The target is MraZ, a transcriptional repressor of the division and cell wall gene cluster, here from Rhodobacterales. Its sequence, which may cover just one domain, is: MTRRRFIGEEHLKVDAKGRMSIPAPFRRVLDAGDPDRESGSMPSMVIVQEDTRKDCLQCYTVEAMQEIQEMVEEMPLGSDEQKVMEQIYFMGATELTIDDTGRIVLSAKLRDKIGVTPNSELVLAGAGKNFRIWRPEAYQAEQVDTVKEWLDAQPKDFDPRSLLQEMQKQRRQRDAGGEA

The starting design is a 65-residue minibinder: MSADEKKLMKPLRKFLEKAEKRFAKVAKKMAKSGKKGSDEDEDYIKKLARLAKRIARLARLLARF

The predicted pose of the binder on its target:
Amino acid sequence: MTRRRFIGEEHLKVDAKGRMSIPAPFRRVLDAGDPDRESGSMPSMVIVQEDTRKDCLQCYTVEAMQEIQEMVEEMPLGSDEQKVMEQIYFMGATELTIDDTGRIVLSAKLRDKIGVTPNSELVLAGAGKNFRIWRPEAYQAEQVDTVKEWLDAQPKDFDPRSLLQEMQKQRRQRDAGGEA
Amino acid sequence: MSADEKKLMKPLRKFLEKAEKRFAKVAKKMAKSGKKGSDEDEDYIKKLARLAKRIARLARLLARF
Repeated sequence: MTRRRFIGEEHLKVDAKGRMSIPAPFRRVLDAGDPDRESGSMPSMVIVQEDTRKDCLQCYTVEAMQEIQEMVEEMPLGSDEQKVMEQIYFMGATELTIDDTGRIVLSAKLRDKIGVTPNSELVLAGAGKNFRIWRPEAYQAEQVDTVKEWLDAQPKDFDPRSLLQEMQKQRRQRDAGGEA
Repeated sequence: MSADEKKLMKPLRKFLEKAEKRFAKVAKKMAKSGKKGSDEDEDYIKKLARLAKRIARLARLLARF
């Protein structure tokens, strides 16, 4: 059922207590991605604190997070890779319910993680099955400028859609490789 | 119990508690609204089945510890 995607970016403010609105387009995705709640209730969302490398929060629908957690459970039991994924998607995960005014409360810990001060601005950036919450300066540096630098390094006539065409070709090769 | 296992138990218990609370709320709604065999009743049954599966998976993870 989860064909809805988080798309675009939204600029908003967080108040002194950490309250922030979730934009209506993003709420619709969260609503669709939380089918197993009682009728008429507000959807929940799951926030993952990114590990040490990124200055954003990754936000998922309930359904998307459950799928990730199930895949982590299926990894080789007790492996180093499973332990890392458990740290990210269980220990680093917090489930929040959107209130009846369409808002969530970011805890002080979550605000500190991304460097947001009271009454400051946030950027919410859709990334398909998740969205990210950024301080504006970090969004500019880590997403906007990085993407621009990468594209500028490509040939003048480079078409980014060629990356998708190559991925599709590789899938067909694996699928056509036969099944015994 | 290792330190890594102790760190995992708390969030697993939180996810399990939330799933159990959702199960109870959906079951309560079904009991109040349901006509036996209606489309609405079938929707509640499907939700409860998925929640029960989620609860069972979380409980198995906790049982490792």

All structures and binding effects here are computed and would need confirming by experiment.

The binder rests two helices on MraZ. On the first, L8, P11, L12 and F15 cover the target's F90, M91 and A93, while R22 forms salt bridges with the target's D34 and E95. The second helix faces the target's D36 loop and an acidic helix bearing E70 and E73. Every mutation is in the binder, and each variant is built on and compared with the incumbent, the best design so far.

Could L12G, F15D and V26M together weaken the interaction? L12 touches the target's F90, F15 its A93, and V26 its R37 and E38.

Result: Yes, they likely weaken it. The variant has no reliable placement. Trading two hydrophobic side chains for a glycine and a charge may spoil the nonpolar contact, though the mutations cannot be judged separately.

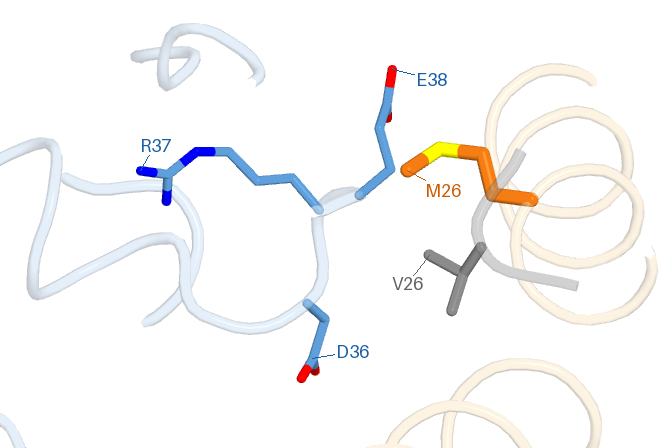
V26M overlaid on the earlier pose near target D36, R37 and E38, with the old side chain gray, the new one orange and target residues blue. Dashes in these pictures mark polar contacts in a single prediction; the text follows the consensus of the predictions, so the two can differ.

Is the R57M, L61E variant predicted to strengthen or weaken binding? R57 forms salt bridges with the target's E70 and E73, and L61 leans on E73.

Result: Neither; predicted binding stays about the same, and the incumbent stays. M57 lies against target Q69 and E73, while E61 sits near the like-charged target E86. A new salt bridge from binder R60 to target E73 may offset the lost ones.

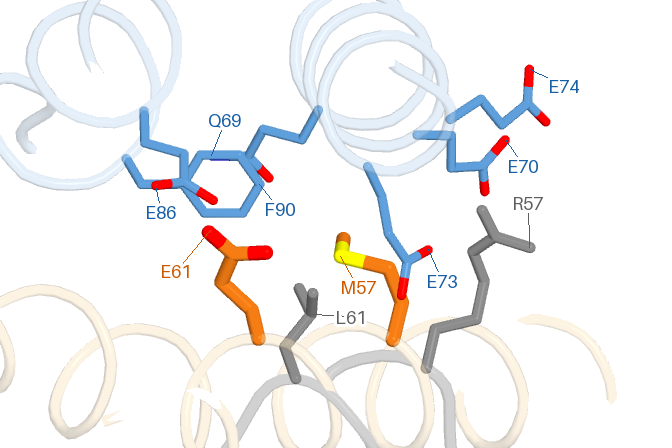
R57M and L61E beside target Q69, E70, E73 and E86.

Is the interaction likely to be reinforced by R50H, L51I and R57Y? R50 and L51 meet the target's D36, R50 through a salt bridge, and R57 pairs with its E70 and E73.

Result: No, likely undermined. No dependable pose emerges. Since R57 was just replaced without a net penalty, the changes beside D36 are suspects, although tyrosine could also fit worse than methionine.

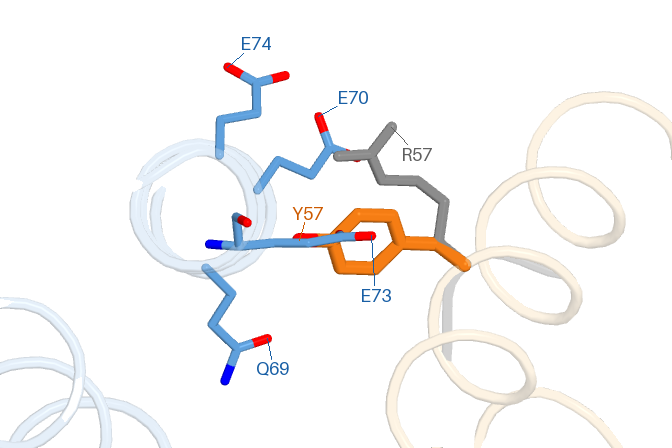
R57Y overlaid on the earlier pose near target E70 and E73.

Would F15W help or hurt? F15 rests on the target's A93.

Result: It is predicted to help, and this variant becomes the incumbent. W15 reaches target V46, F90 and A93 and hydrogen-bonds to the F90 backbone. The larger ring and its NH, a donor that phenylalanine lacks, probably outweigh some packing lost by binder K7 and L8.

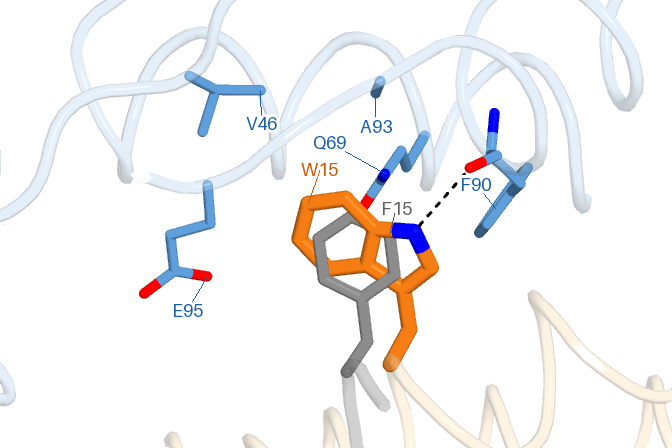
F15W among target V46, F90, A93 and E95.

True or false: K7Q, L58G and L61N together change binding very little. K7 grazes the target's M91, both leucines now touch its F90, and L61 also meets its E73.

Result: False; predicted binding deteriorates sharply, with no settled pose. Losing both leucines plausibly uncovers F90, and glycine may also loosen the helix.

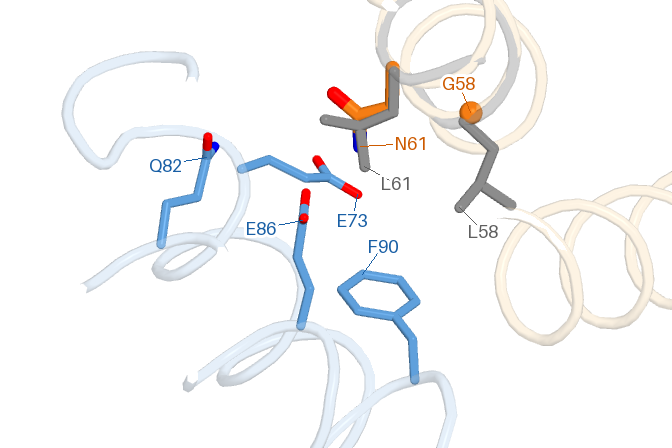
L58G and L61N overlaid on the earlier pose near target E73, E86 and F90.

Could K18R with R64H weaken the interaction? K18 lies against the target's E95, while R64 touches its L77 and forms a salt bridge with its E86.

Result: Yes, the pair likely weakens it, and the pose becomes uncertain. K18R preserves the charge, so the short, mostly neutral histidine is the more natural suspect, though neither is tested alone.

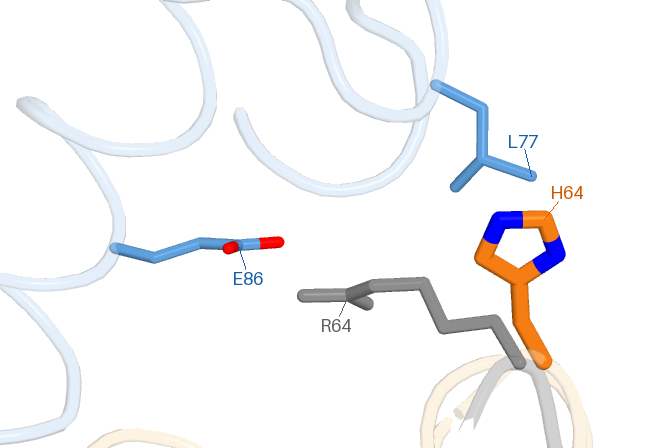
R64H beside target L77 and E86.

Is the D4F, L61M variant predicted to strengthen or weaken binding? D4 has no lasting contact, and L61 touches the target's E73 and F90.

Result: Predicted to strengthen it, so both mutations carry forward. F4 settles against target K83, E86 and M91, M61 keeps the leucine's partners, and binder L8 regains M91, though R57 loses its salt bridge to target E70. The added aromatic surface is an appealing explanation, but methionine may contribute too.

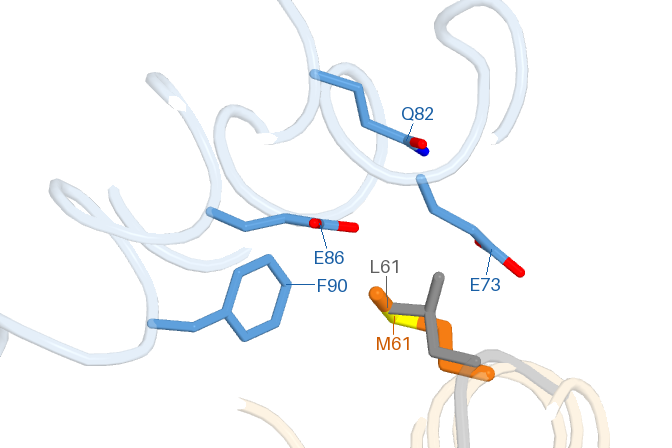
L61M near target E73, E86 and F90.

Is the interaction likely to be reinforced by R54N? R54 lies along the target's Q66 and hydrogen-bonds to its Q69.

Result: No, it is likely undermined severely. N54 only brushes Q66, the hydrogen bond disappears, and binder V26 slips off target R37. Asparagine is polar too, but seems too short to replace arginine, and it gives up positive charge near an acidic surface.

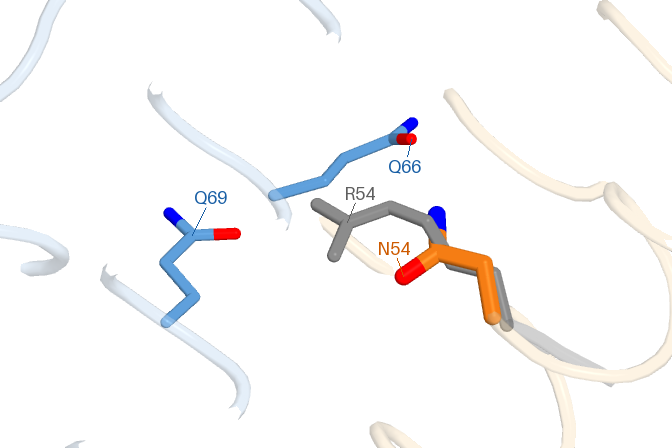
R54N beside target Q66 and Q69.

Would K7E help or hurt? K7 makes only glancing contact with the target's M91.

Result: It is expected to hurt. E7 skims M91 just as lightly, and binder V26 loses target R37. These contacts explain little, but reversing a charge may be unfavorable against so acidic a partner.

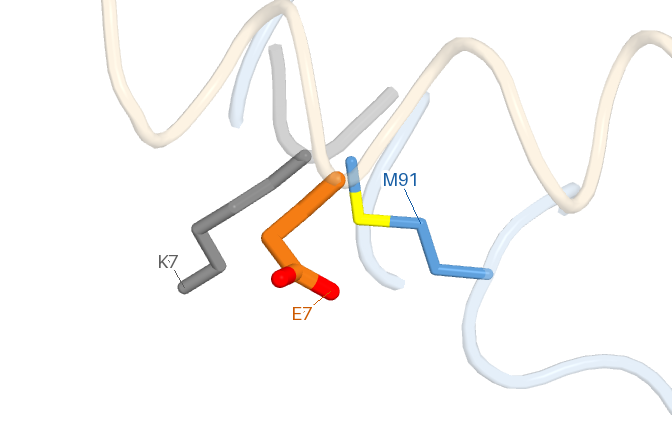
K7E beside target M91.

True or false: R50L, R54E and R57L together change binding very little. R50 pairs with the target's D36, R54 meets its Q66 and Q69, and R57 now pairs with its E73 and E74.

Result: False; modelled binding falls steeply, and no convincing pose remains. Removing three positive charges and adding a negative one probably destroys the match with the target's carboxylates.

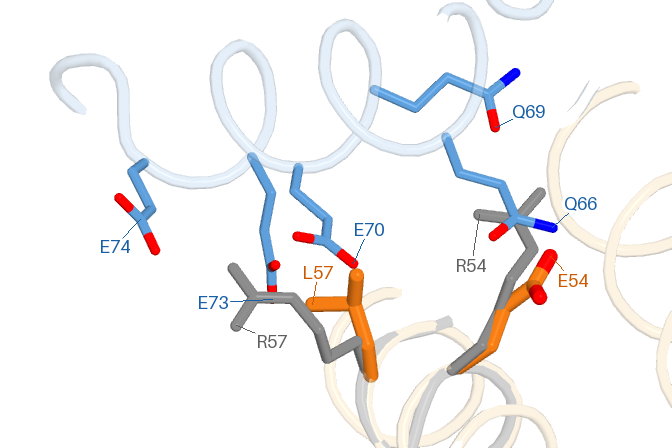
R54E and R57L overlaid on the earlier pose near target Q66, Q69, E73 and E74.

Could F4Y, L12F and V26K weaken the interaction? F4 touches the target's K83, E86 and M91, L12 its F90, and V26 its R37 and E38.

Result: Yes, they likely weaken it greatly. All three side chains grow, so crowding is possible, but without a trustworthy pose the cause stays open.

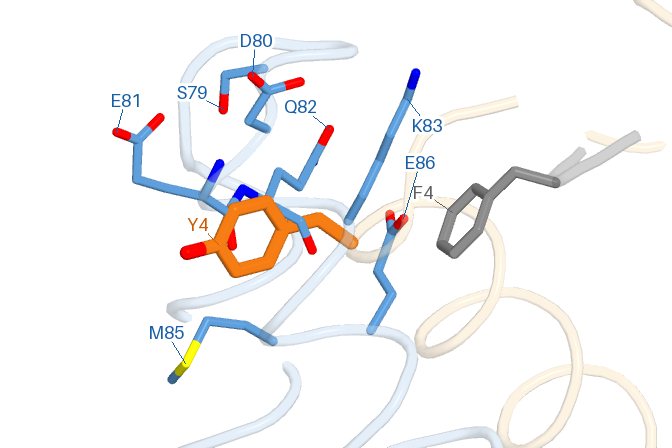
F4Y overlaid on the earlier pose near target Q82, K83 and E86.

Is the W15M, R22E variant predicted to strengthen or weaken binding? W15 spans the target's V46, F90, A93 and E95, while R22 forms salt bridges with its D34 and E95 and hydrogen-bonds to its D36 backbone.

Result: Predicted to weaken it greatly, leaving no clear placement. Methionine lacks tryptophan's ring and donor, and E22 would face two negative charges. Either could account for the drop.

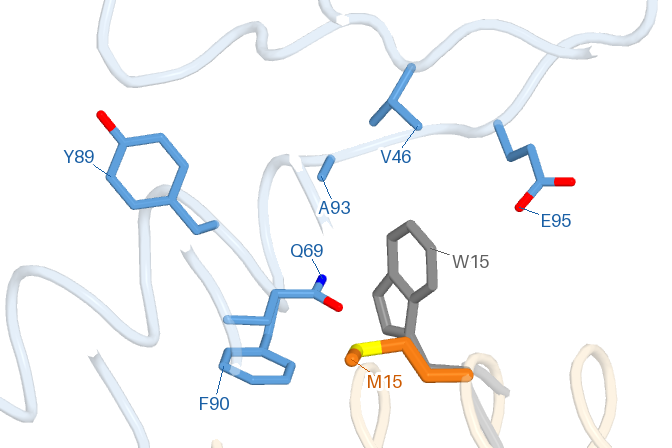
W15M overlaid on the earlier pose near target V46, F90, A93 and E95.

Is the interaction likely to be reinforced by V26I? V26 nestles against the target's R37 and E38.

Result: No, likely undermined. I26 keeps R37 but loses E38. Even one extra carbon may fit this loop poorly, consistent with the setbacks in variants carrying the larger methionine or lysine.

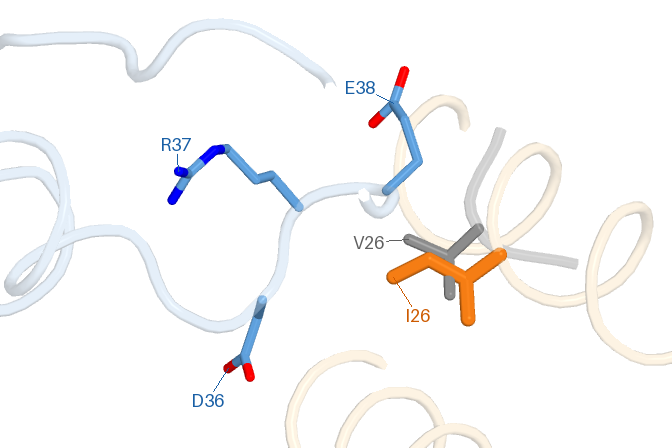
V26I beside target D36, R37 and E38.

Would P11A, A24S and E42I help or hurt? P11 touches the target's M91, while A24 and E42 have no regular partner.

Result: They are predicted to help, and all three join the incumbent. A11 still touches M91, S24 and I42 make no steady contact, and binder F4 loses target E86, so contacts do not explain the gain. Replacing proline may steady the helix, or dropping a negative charge may suit the target.

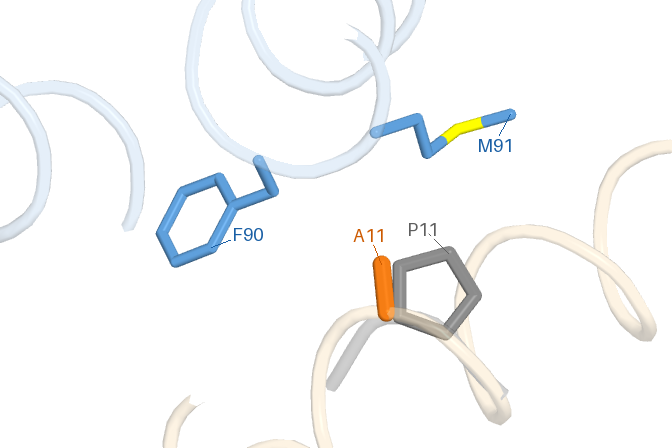
P11A beside target F90 and M91.

True or false: K7E with K29R changes binding very little. K7 rests on the target's M91, and K29 on its E38.

Result: False; computed binding deteriorates heavily, and the pose is unreliable. K7E was unfavorable alone in an earlier incumbent, but K29R may add to the damage.

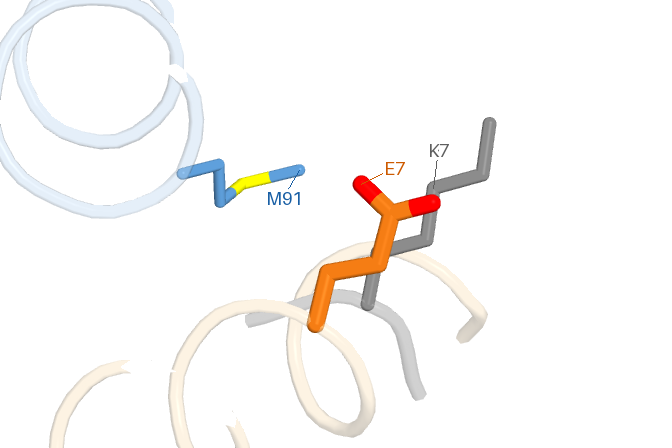
K7E overlaid on the earlier pose near target M91.

The best design overall carries D4F, P11A, F15W, A24S, E42I and L61M. Its modelled interface is confident, and its predicted binding is far better than the starting design's: MSAFEKKLMKALRKWLEKAEKRFSKVAKKMAKSGKKGSDEDIDYIKKLARLAKRIARLARMLARF

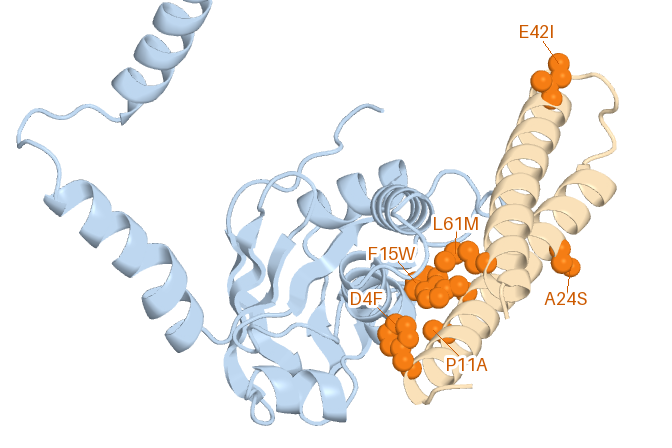
The final complex, with the target pale blue, the binder pale orange and side chains that differ from the start as orange spheres.

The predictions favor a binder that covers the target's F90 and M91 with nonpolar side chains and meets the surrounding acids with positive charge. Tryptophan at binder position 15 is the one gain isolated by a single mutation, offering both broad packing and a backbone hydrogen bond. F4, L8, A11, L12 and M61 complete that cover, with F4, A11 and M61 supported only as parts of combinations.

On the polar side, the predictions favor a long arginine at binder position 54, reaching target Q66 and Q69, and a compact valine at 26 against the loop. With less direct evidence, they favor keeping R22 for target D34 and E95, R50 for D36, and R64 for E86. Position 57 appears more forgiving, perhaps because R60 can pair with target E73. The changes to avoid are shortening R54, enlarging V26, stripping the hydrophobic cover from F90, and turning the binder's interface lysines or arginines into glutamates.